Engineer: The target is a bacterial glyoxalase/bleomycin resistance protein/dioxygenase. Its site mixes greasy and charged side chains on strands beside an acidic loop, so a nanobody has to cover hydrophobic surface without stranding charges. Both chains are numbered sequentially, with no antibody numbering scheme.

Target: MIEPGKNIAIKVPLHKWEETVAYYRDRVGLKVTKELKNSIGFSFGNMTLWIDRVEQQSQVDIWLELFTDDPDKAIETLGSPVRDELEPLDDVNGHWTSDPAGVILLVRNE

Starting nanobody: QVQLVESGGGSVQAGGSLRLSCAASGVKYEIDEMGWFRQAPGKQREFVAAIKWVGGTTYYADSVKGRFTITRDNAKNTMYLQMDSLKPEDTAVYYCNAIIHRFPFEEYEYWGQGTQVTVSS

The predicted pose of the binder on its target:
């Protein structure tokens, strides 16, 4: 079974990052729960909304987390390409993939 | 592998000073926070001080406020604890602690091996 995860990341180009963080912090009024050099985490219901700064991207991109007890089976069920070159999964049992719209998915154990 | 190495422990007389260091190596992700805990013989490990890596906000246990100062050097992945006006009750093994954010959404806690601080009357 595949279930929603706890994390959403919006990958934001370097030149838009500060104003996007300020938008969610000051105008939307979301609570900052984590402050890192290249990423700000906001409380977002039962999830964390991450606004991540990326240097080599001209367009906004969305990365979603999904939970499963069997990531290999989940990838087979989803029928989408494995994208494990995107980021290391050192301590996570999971796979990167993308949906038909190009949204990046992390499918992992909880 | 992340490794935390403490140094600077030793013996001093009451009223003296020591400076502890903790160097983090093998960090491929972002440090969220580093801190110091201590454990005296026969007692539970207790919080001493912590520092957020971004922004530098510091936190201290009440028992050390005004006497201990935590700082960090982001470029060297090293934190320091300046311990002034030491008392015999500060005698303990001091442990370095780090909370490291591992992409894609994970945090892990790491501990050093500890360094002995002895304060004699």
């Amino acid at each position: 079974m595949i279930e929603p995860g706890k994390n959403i990341a919006i990958k934001v180009p370097l030149h838009k990052w500060e104003e996007t963080v300020a938008y969610y912090r000051d105008r939307v009024g979301l609570k900052v729960t984590k402050e890192l050099k290249n990423s700000i985490g906001f409380s977002f219901g039962n999830m964390t909304l991450w606004i991540d700064r990326v240097e080599q991207q001209s367009q906004v991109d969305i990365w979603l987390e999904l939970f499963t007890d069997d990531p290999d089976k989940a990838i087979e069920t989803l029928g989408s390409p494995v994208r494990d070159e995107l980021e290391p999964l050192d301590d996570v049992n999971g796979h990167w993939t993308s949906d038909p719209a190009g949204v990046i998915l992390l499918v992992r154990n909880e | 592998q992340v490794q935390l190495v403490e140094s600077g422990g030793g013996s001093v007389q009451a009223g003296g000073s020591l400076r502890l260091s903790c160097a983090a190596s093998g960090v491929k992700y972002e440090i969220d926070e580093m801190g110091w805990f201590r454990q005296a013989p026969g007692k539970q490990r207790e919080f001493v001080a912590a520092i957020k890596w971004v922004g530098g906000t510091t936190y201290y246990a009440d028992s050390v406020k005004g006497r201990f100062t935590i700082t960090r050097d982001n470029a060297k992945n090293t934190m320091y604890l300046q311990m002034d006006s030491l008392k015999p009750e500060d005698t303990a093994v001091y442990y370095c602690n780090a909370i490291i954010h591992r992409f894609p959404f994970e945090e892990y806690e790491y501990w050093g091996q500890g360094t002995q601080v002895t304060v004699s009357s």

Analyst: Every structure here, and every verdict on whether binding rises, falls or holds, comes from computation rather than measurement.

Engineer: The first step mutates the binder's Tyr29 to His in CDR1, and Glu106 to Tyr, Glu107 to Tyr and Tyr108 to Lys in CDR3. What happens?

Analyst: That is computed to be strongly unfavorable. At the start, Tyr29 hydrogen-bonds to target Asp90, Tyr108 rests on target Asp91, and Glu106 and Glu107 form salt bridges with target Arg108 and Lys34, respectively. The mutant cannot be placed reliably. Removing the acids may matter, but no mutation is isolated.

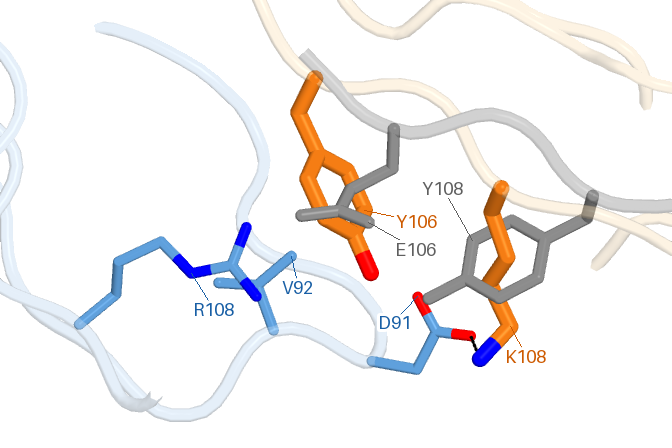
Glu106 to Tyr and Tyr108 to Lys, with old side chains gray, new ones orange, and target Asp91, Val92 and Arg108 blue. Dashes in these pictures mark polar contacts in a single prediction; the text follows the consensus of the predictions, so the two can differ.

Engineer: What about Glu30 to Ile alone, in CDR1?

Analyst: It too is computed to be strongly unfavorable. Glu30 lies against target Leu36 and Lys37 and hydrogen-bonds to the Lys37 backbone. Isoleucine's side chain cannot make that bond, a plausible cause, though the new binding geometry is uncertain.

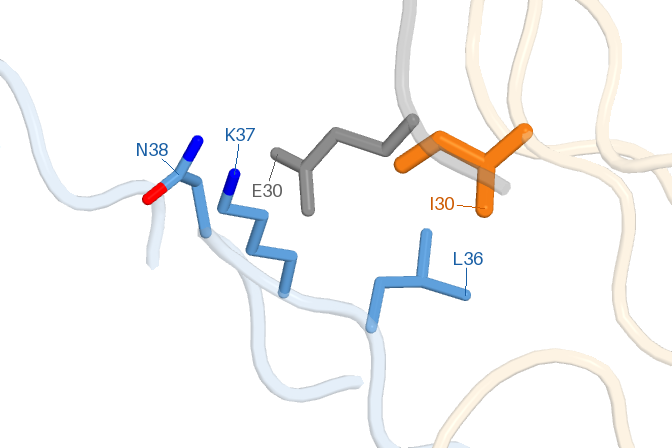
Glu30 to Ile beside target Leu36, Lys37 and Asn38.

Engineer: And His101 to Arg, Phe103 to Tyr and Tyr108 to Phe, all in CDR3?

Analyst: The combination is computed to be unfavorable. His101 sits on target Leu36 and Trp50, Phe103 on target Glu87, and Tyr108 on target Asp91. A long, charged arginine may suit that hydrophobic patch poorly, but without a dependable model the cause stays open.

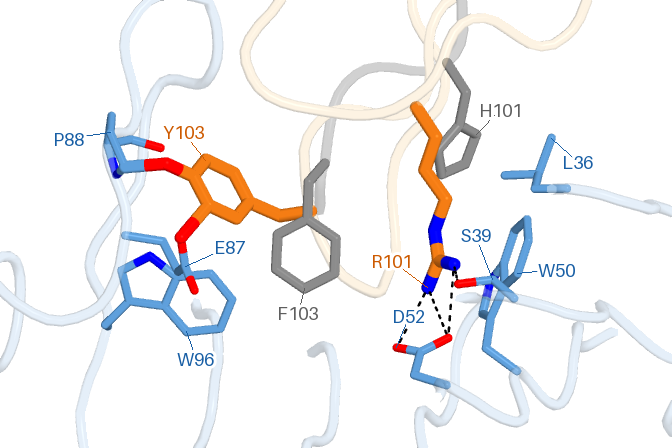
Phe103 to Tyr and His101 to Arg near target Leu36, Trp50, Glu87 and Trp96.

Engineer: Suppose we mutate Asp32 to Ser, Phe105 to Asn, Glu107 to Phe and Tyr108 to Arg.

Analyst: This step is computed to be unfavorable, and its docking is uncertain. It removes the acids that pair with target Lys34, Asp32 and Glu107, along with the Phe105 ring lying among target Asn7, Ala9, Trp50, Glu65 and Leu106. Either loss could be costly.

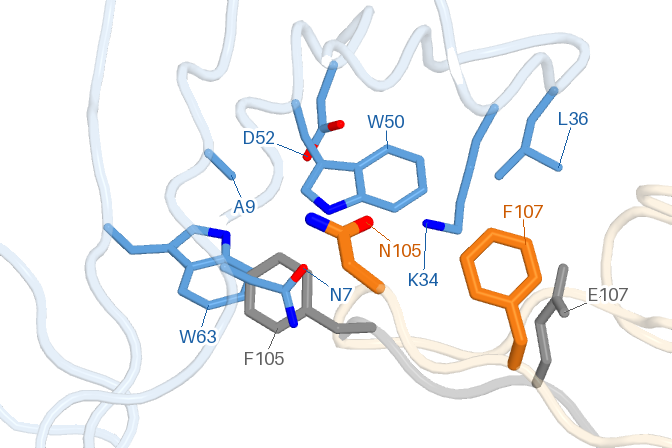
Phe105 to Asn and Glu107 to Phe near target Ala9, Lys34 and Trp50.

Engineer: How does Tyr108 to Leu fare by itself?

Analyst: It is computed to be favorable and gives the best design so far. Leucine gives up tyrosine's contact with target Asp91 and finds no lasting partner, while binder Phe103 gains contact with target Leu106. Perhaps CDR3 settles differently, though the contacts do not establish why.

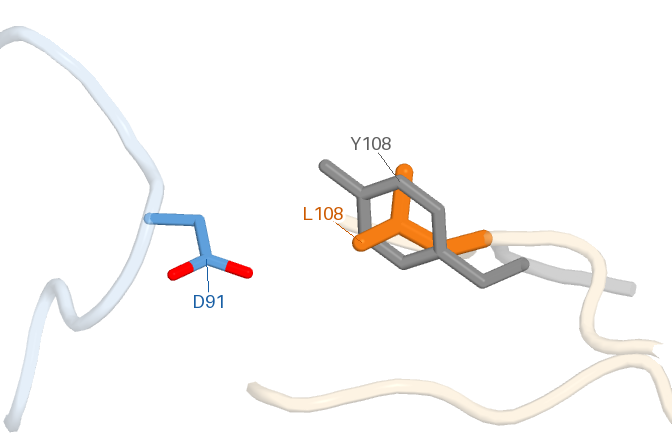
Tyr108 to Leu beside target Asp91.

Engineer: Keeping Leu108, what about Val54 to Met in CDR2, with Pro104 to Gln and Phe105 to Ile?

Analyst: Together they are computed to be unfavorable. Val54 touches target Glu35, Leu36 and Lys37, and Pro104 now lies by target Ser39, Trp50 and Asp52. Isoleucine keeps position 105 greasy but lacks a flat ring to lay against target Trp50. That is only a suspicion, since the mutant's placement is unresolved.

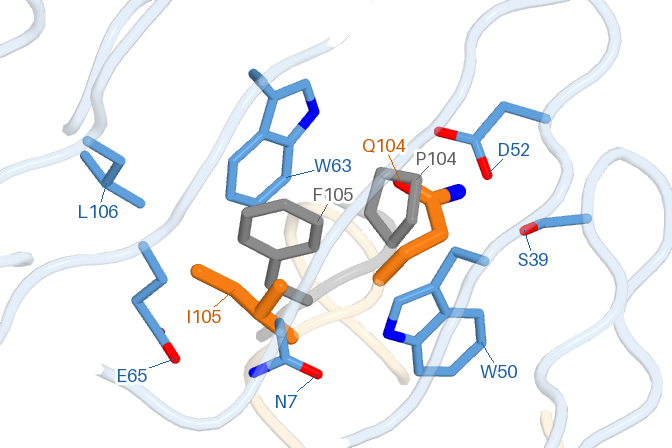
Phe105 to Ile and Pro104 to Gln near target Asn7, Ser39, Trp50 and Asp52.

Engineer: Next come Glu30 to Asp and Pro104 to Ser.

Analyst: This pair is computed to be favorable and is carried forward. The shorter Asp30 loses the hydrogen bond to the target's Lys37 backbone but keeps those to its Asn38. Ser104 stays against target Trp50 and adds a hydrogen bond to target Asp52, which proline cannot donate. That may explain the gain, although the mutations are not separated.

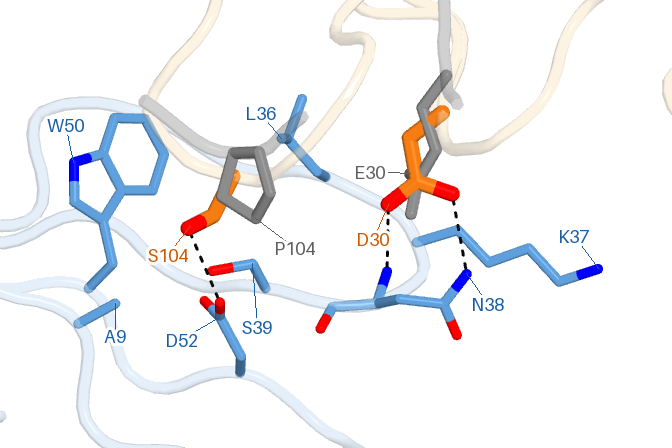
Glu30 to Asp and Pro104 to Ser with target Lys37, Asn38, Trp50 and Asp52.

Engineer: On that design, what do Asp32 to Glu, Phe103 to Tyr and Glu109 to Asp do?

Analyst: They are computed to be favorable, so all are kept. Glu32 preserves the salt bridge to target Lys34. Tyr103 retains target Glu87, Trp96 and Leu106 and also reaches target Trp63, while position 109 has no lasting contact either way. Binder Lys52 also stops crowding the like-charged target Lys34. Better ring coverage and less repulsion could both contribute.

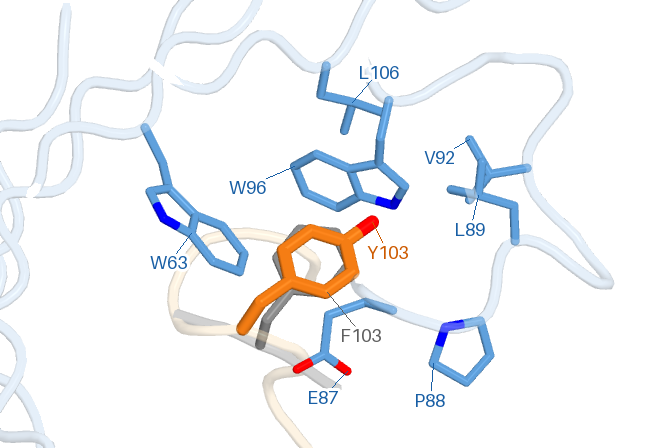
Phe103 to Tyr among target Trp63, Glu87, Trp96 and Leu106.

Engineer: What if only Arg102 changes, to Asn?

Analyst: That mutation is computed to be strongly unfavorable. Arg102 forms a salt bridge with target Asp91, whereas the short, neutral asparagine merely grazes that residue and target Val92. Despite new hydrogen bonds nearby, binder His101 and Ser104 lose contact with target Trp50. The arginine seems to anchor CDR3 to the acidic loop.

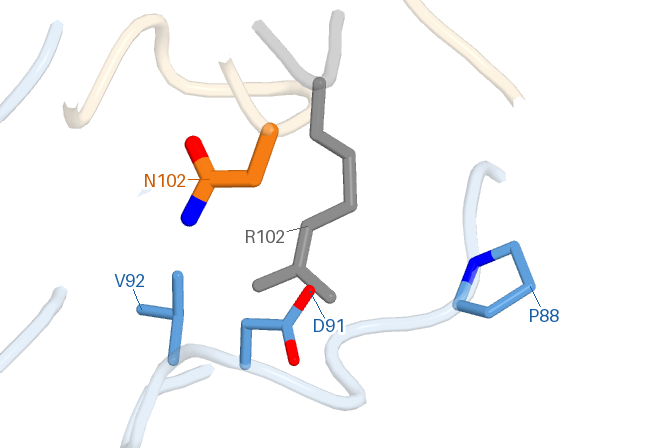
Arg102 to Asn near target Pro88, Asp91 and Val92.

Engineer: Take Tyr29 to Ser, Ile31 to Val, Arg102 to Ile and Ser104 to Asn together.

Analyst: The set is computed to be strongly unfavorable. Ile102 leans on target Val92 but cannot form the salt bridge, and Ser29 drops the hydrogen bond that Tyr29 now makes to target Glu87. Asn104 bonds to target Ser39 and Asp52, and position 31 remains peripheral. Losing the arginine is the likeliest cause, given the previous step.

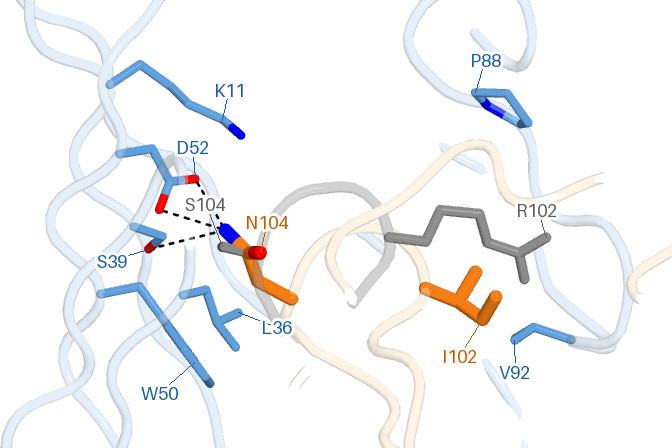
Ser104 to Asn and Arg102 to Ile near target Ser39, Trp50, Asp52 and Val92.

Engineer: How about Asp30 to Gly, Val54 to Leu and Glu106 to Gly?

Analyst: Those are computed to be unfavorable. Gly30 loses aspartate's hydrogen bonds to target Asn38, Leu54 keeps target Glu35 but leaves target Leu36, and Gly106 forfeits the salt bridge to target Arg108. New CDR1 hydrogen bonds and relief from repulsion by target Glu65 apparently fail to compensate.

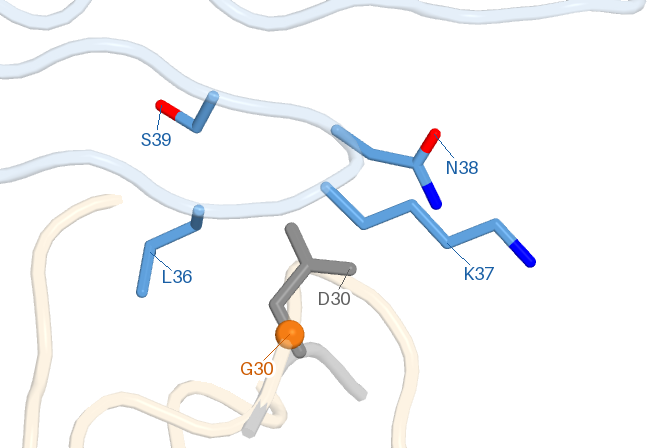
Asp30 to Gly beside target Leu36, Lys37, Asn38 and Ser39.

Engineer: And Tyr29 to Phe with Tyr103 to Ser?

Analyst: The result is computed to be unfavorable. Phe29 trades the hydrogen bond to target Glu87 for contact with target Leu36, Asn38 and Ser39. Ser103 is too small to cover target Trp63, Trp96 and Leu106, which probably costs hydrophobic burial. Binder Glu106 also loses its bridge to target Arg108.

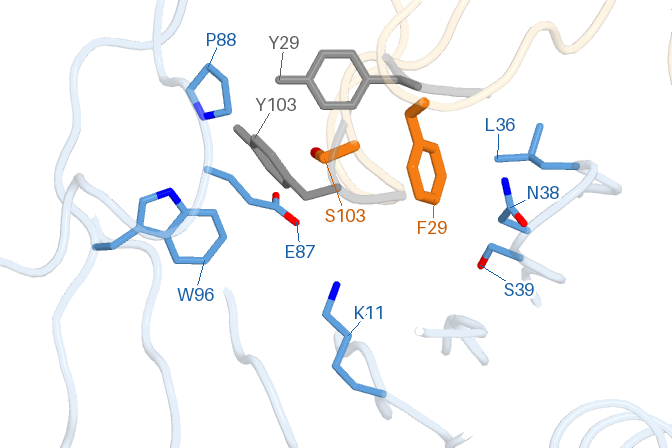
Tyr103 to Ser and Tyr29 to Phe near target Leu36, Asn38, Glu87 and Trp96.

Engineer: Consider Tyr29 to Gly, Glu33 to Ala, Gly55 to Thr and Leu108 to Lys.

Analyst: This step is computed to be favorable and becomes the best design so far. Lys108 forms a salt bridge with target Asp91, which leucine only brushed, and binder Arg102 switches from that acid to target Glu87 and Asp90. Gly29 gives up its Glu87 bond, Ala33 has no lasting contact, and Thr55 skims target Glu35. Fuller pairing of the acidic loop is a reasonable explanation. Lys108 also appears in the first step, so its company seems to matter.

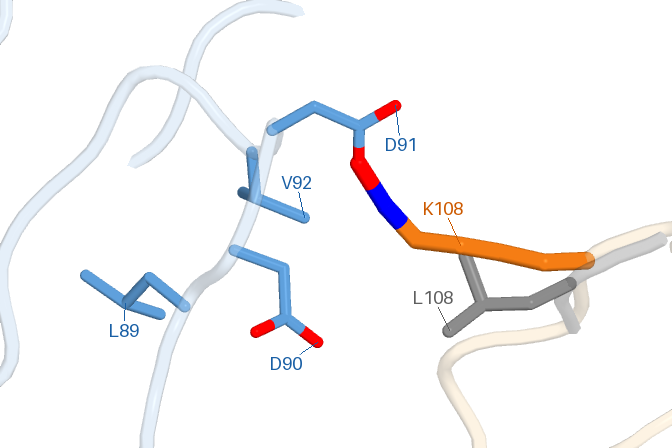
Leu108 to Lys beside target Leu89, Asp90, Asp91 and Val92.

Engineer: From there, what follows from His101 to Phe and Phe105 to Asn?

Analyst: The pair is computed to be strongly unfavorable. Phe101 keeps target Leu36 and Trp50 and adds target Lys34, but Asn105 retains only target Asn7 from the old ring's pocket. Binder Tyr103 also slips off target Trp96 and Leu106. Emptying that pocket probably weakens the neighboring packing too.

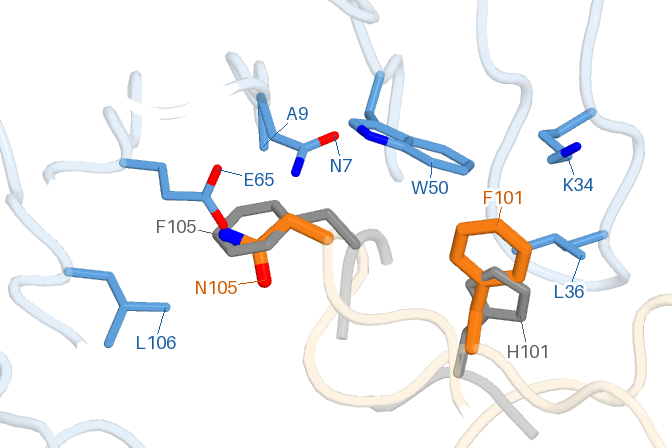
Phe105 to Asn and His101 to Phe near target Asn7, Ala9, Leu36 and Trp50.

Engineer: What about Phe105 to Tyr alone?

Analyst: Even this added hydroxyl is computed to be strongly unfavorable. Tyr105 gains hydrogen bonds to target Lys11 and Asp52 but leaves target Glu65 and Leu106. Binder His101 loses target Trp50, and binder Arg102 loses target Glu87. The hydroxyl seems to reposition the ring at the expense of the surrounding fit, so new hydrogen bonds need not mean tighter predicted binding.

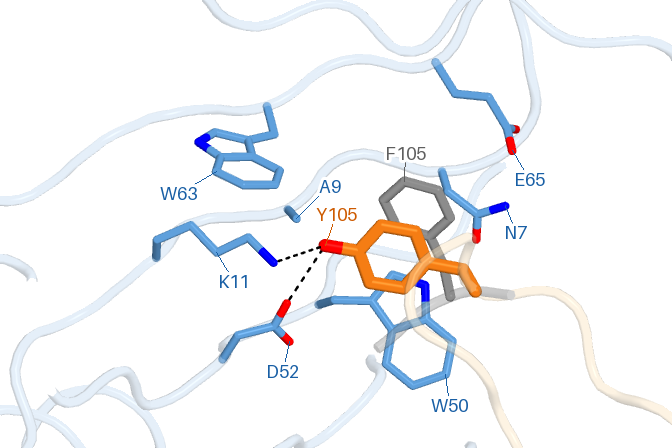
Phe105 to Tyr among target Ala9, Lys11, Trp50, Asp52 and Glu65.

Engineer: And Phe105 to Tyr alongside Glu32 to Gln, His101 to Ser and Ser104 to Trp?

Analyst: That is also computed to be strongly unfavorable. The binder shifts, and Trp104 takes over much of the pocket Phe105 held, while Tyr105 bonds to target Asp52. Gln32 loses the salt bridge to target Lys34, and Ser101 no longer reaches target Trp50. Refilling the pocket evidently does not offset the disruption.

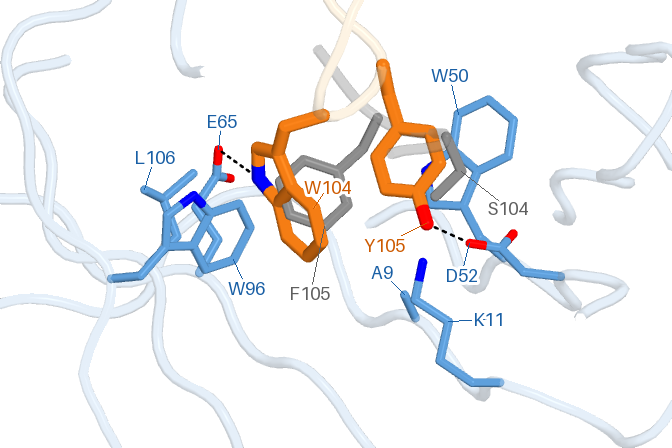
Phe105 to Tyr and Ser104 to Trp near target Trp50, Asp52, Trp96 and Leu106.

Engineer: What happens with Asp30 to Glu, Tyr103 to Phe and Ser104 to Pro?

Analyst: These reversions are computed to be unfavorable. Glu30 regains the target's Lys37 backbone, but Phe103 loses target Trp63, Pro104 cannot hydrogen-bond to target Asp52, and binder Arg102 lets go of target Glu87. This supports the earlier gains without apportioning them.

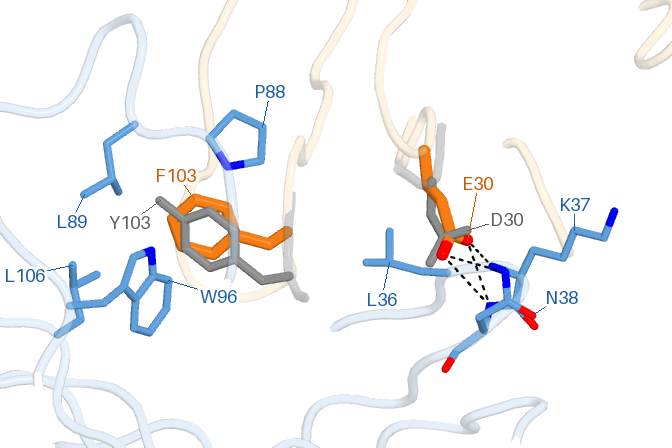
Tyr103 to Phe and Asp30 to Glu near target Lys37, Asn38, Trp96 and Leu106.

Engineer: How do Ile31 to Val, Tyr103 to Leu and Lys108 to Leu compare?

Analyst: They are computed to be unfavorable. Val31, like isoleucine, only skims target Leu36. Leu103 misses target Trp63 and Leu106, and Leu108 touches target Asp91 without pairing its charge. Reduced coverage and the lost salt bridge could each be responsible.

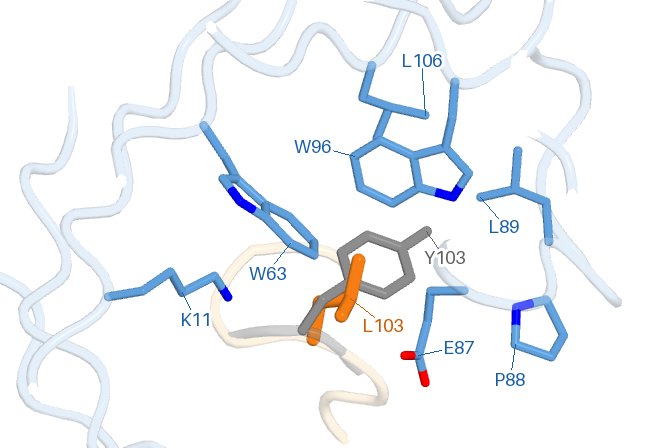
Tyr103 to Leu among target Trp63, Glu87, Trp96 and Leu106.

Engineer: And Ile99 to Lys, at the base of CDR3?

Analyst: It is computed to be unfavorable. Neither side chain holds a lasting contact with the target, so the interface offers no explanation. The isoleucine may help support the loop's shape.

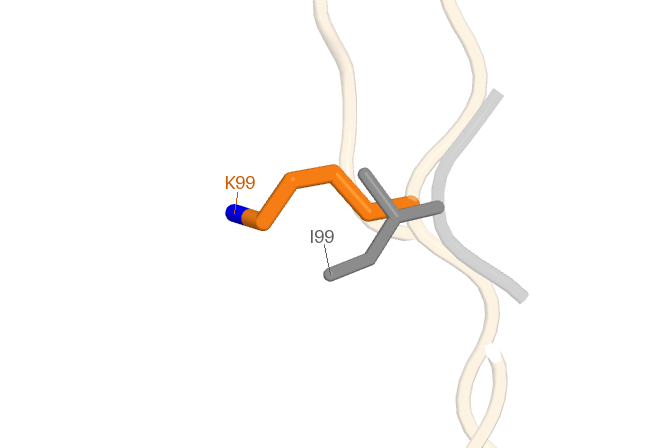
Ile99 to Lys, with no target residue close enough to be drawn.

Engineer: Which design is best overall?

Analyst: The one from the step that adds Gly29, Ala33, Thr55 and Lys108, which also carries Asp30, Glu32, Tyr103, Ser104 and Asp109. It is computed to be far more favorable than the start, with a confidently modelled interface.

Final nanobody: QVQLVESGGGSVQAGGSLRLSCAASGVKGDIEAMGWFRQAPGKQREFVAAIKWVTGTTYYADSVKGRFTITRDNAKNTMYLQMDSLKPEDTAVYYCNAIIHRYSFEEKDYWGQGTQVTVSS

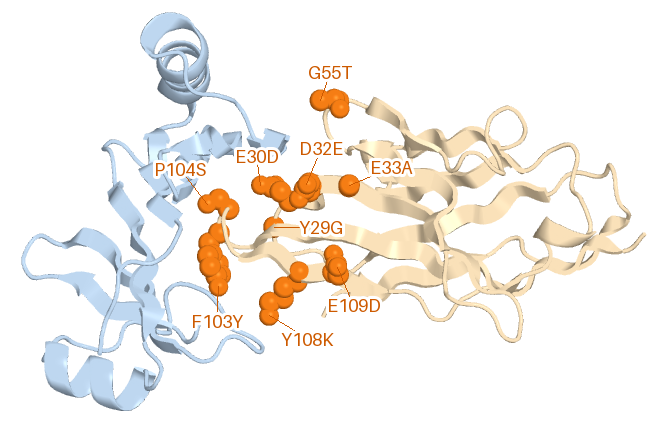
The whole final complex, with the target pale blue, the binder pale orange, and side chains that differ from the start as orange spheres.

Engineer: So what does this target want from a binder?

Analyst: The predictions favor an aromatic CDR3 center surrounded by matched charges. Binder Phe105 fills the pocket by target Ala9, Trp50 and Leu106, Tyr103 covers target Trp63 and Trp96, and His101 lies on target Leu36 and Trp50. Between them, a small hydrogen-bond donor, Ser104, meets target Asp52.

Around that center, they favor positive side chains at binder 102 and 108 for the target's acidic loop, and acids at binder 32 and 107 for target Lys34 and at binder 106 for target Arg108. Binder 30 suits an acid that hydrogen-bonds around target Asn38.

Single mutations give the firmest warnings: avoid isoleucine at 30, asparagine at 102, tyrosine at 105 and lysine at 99. Combined mutations also argue against shrinking the rings at 103 and 105 or removing the paired acids.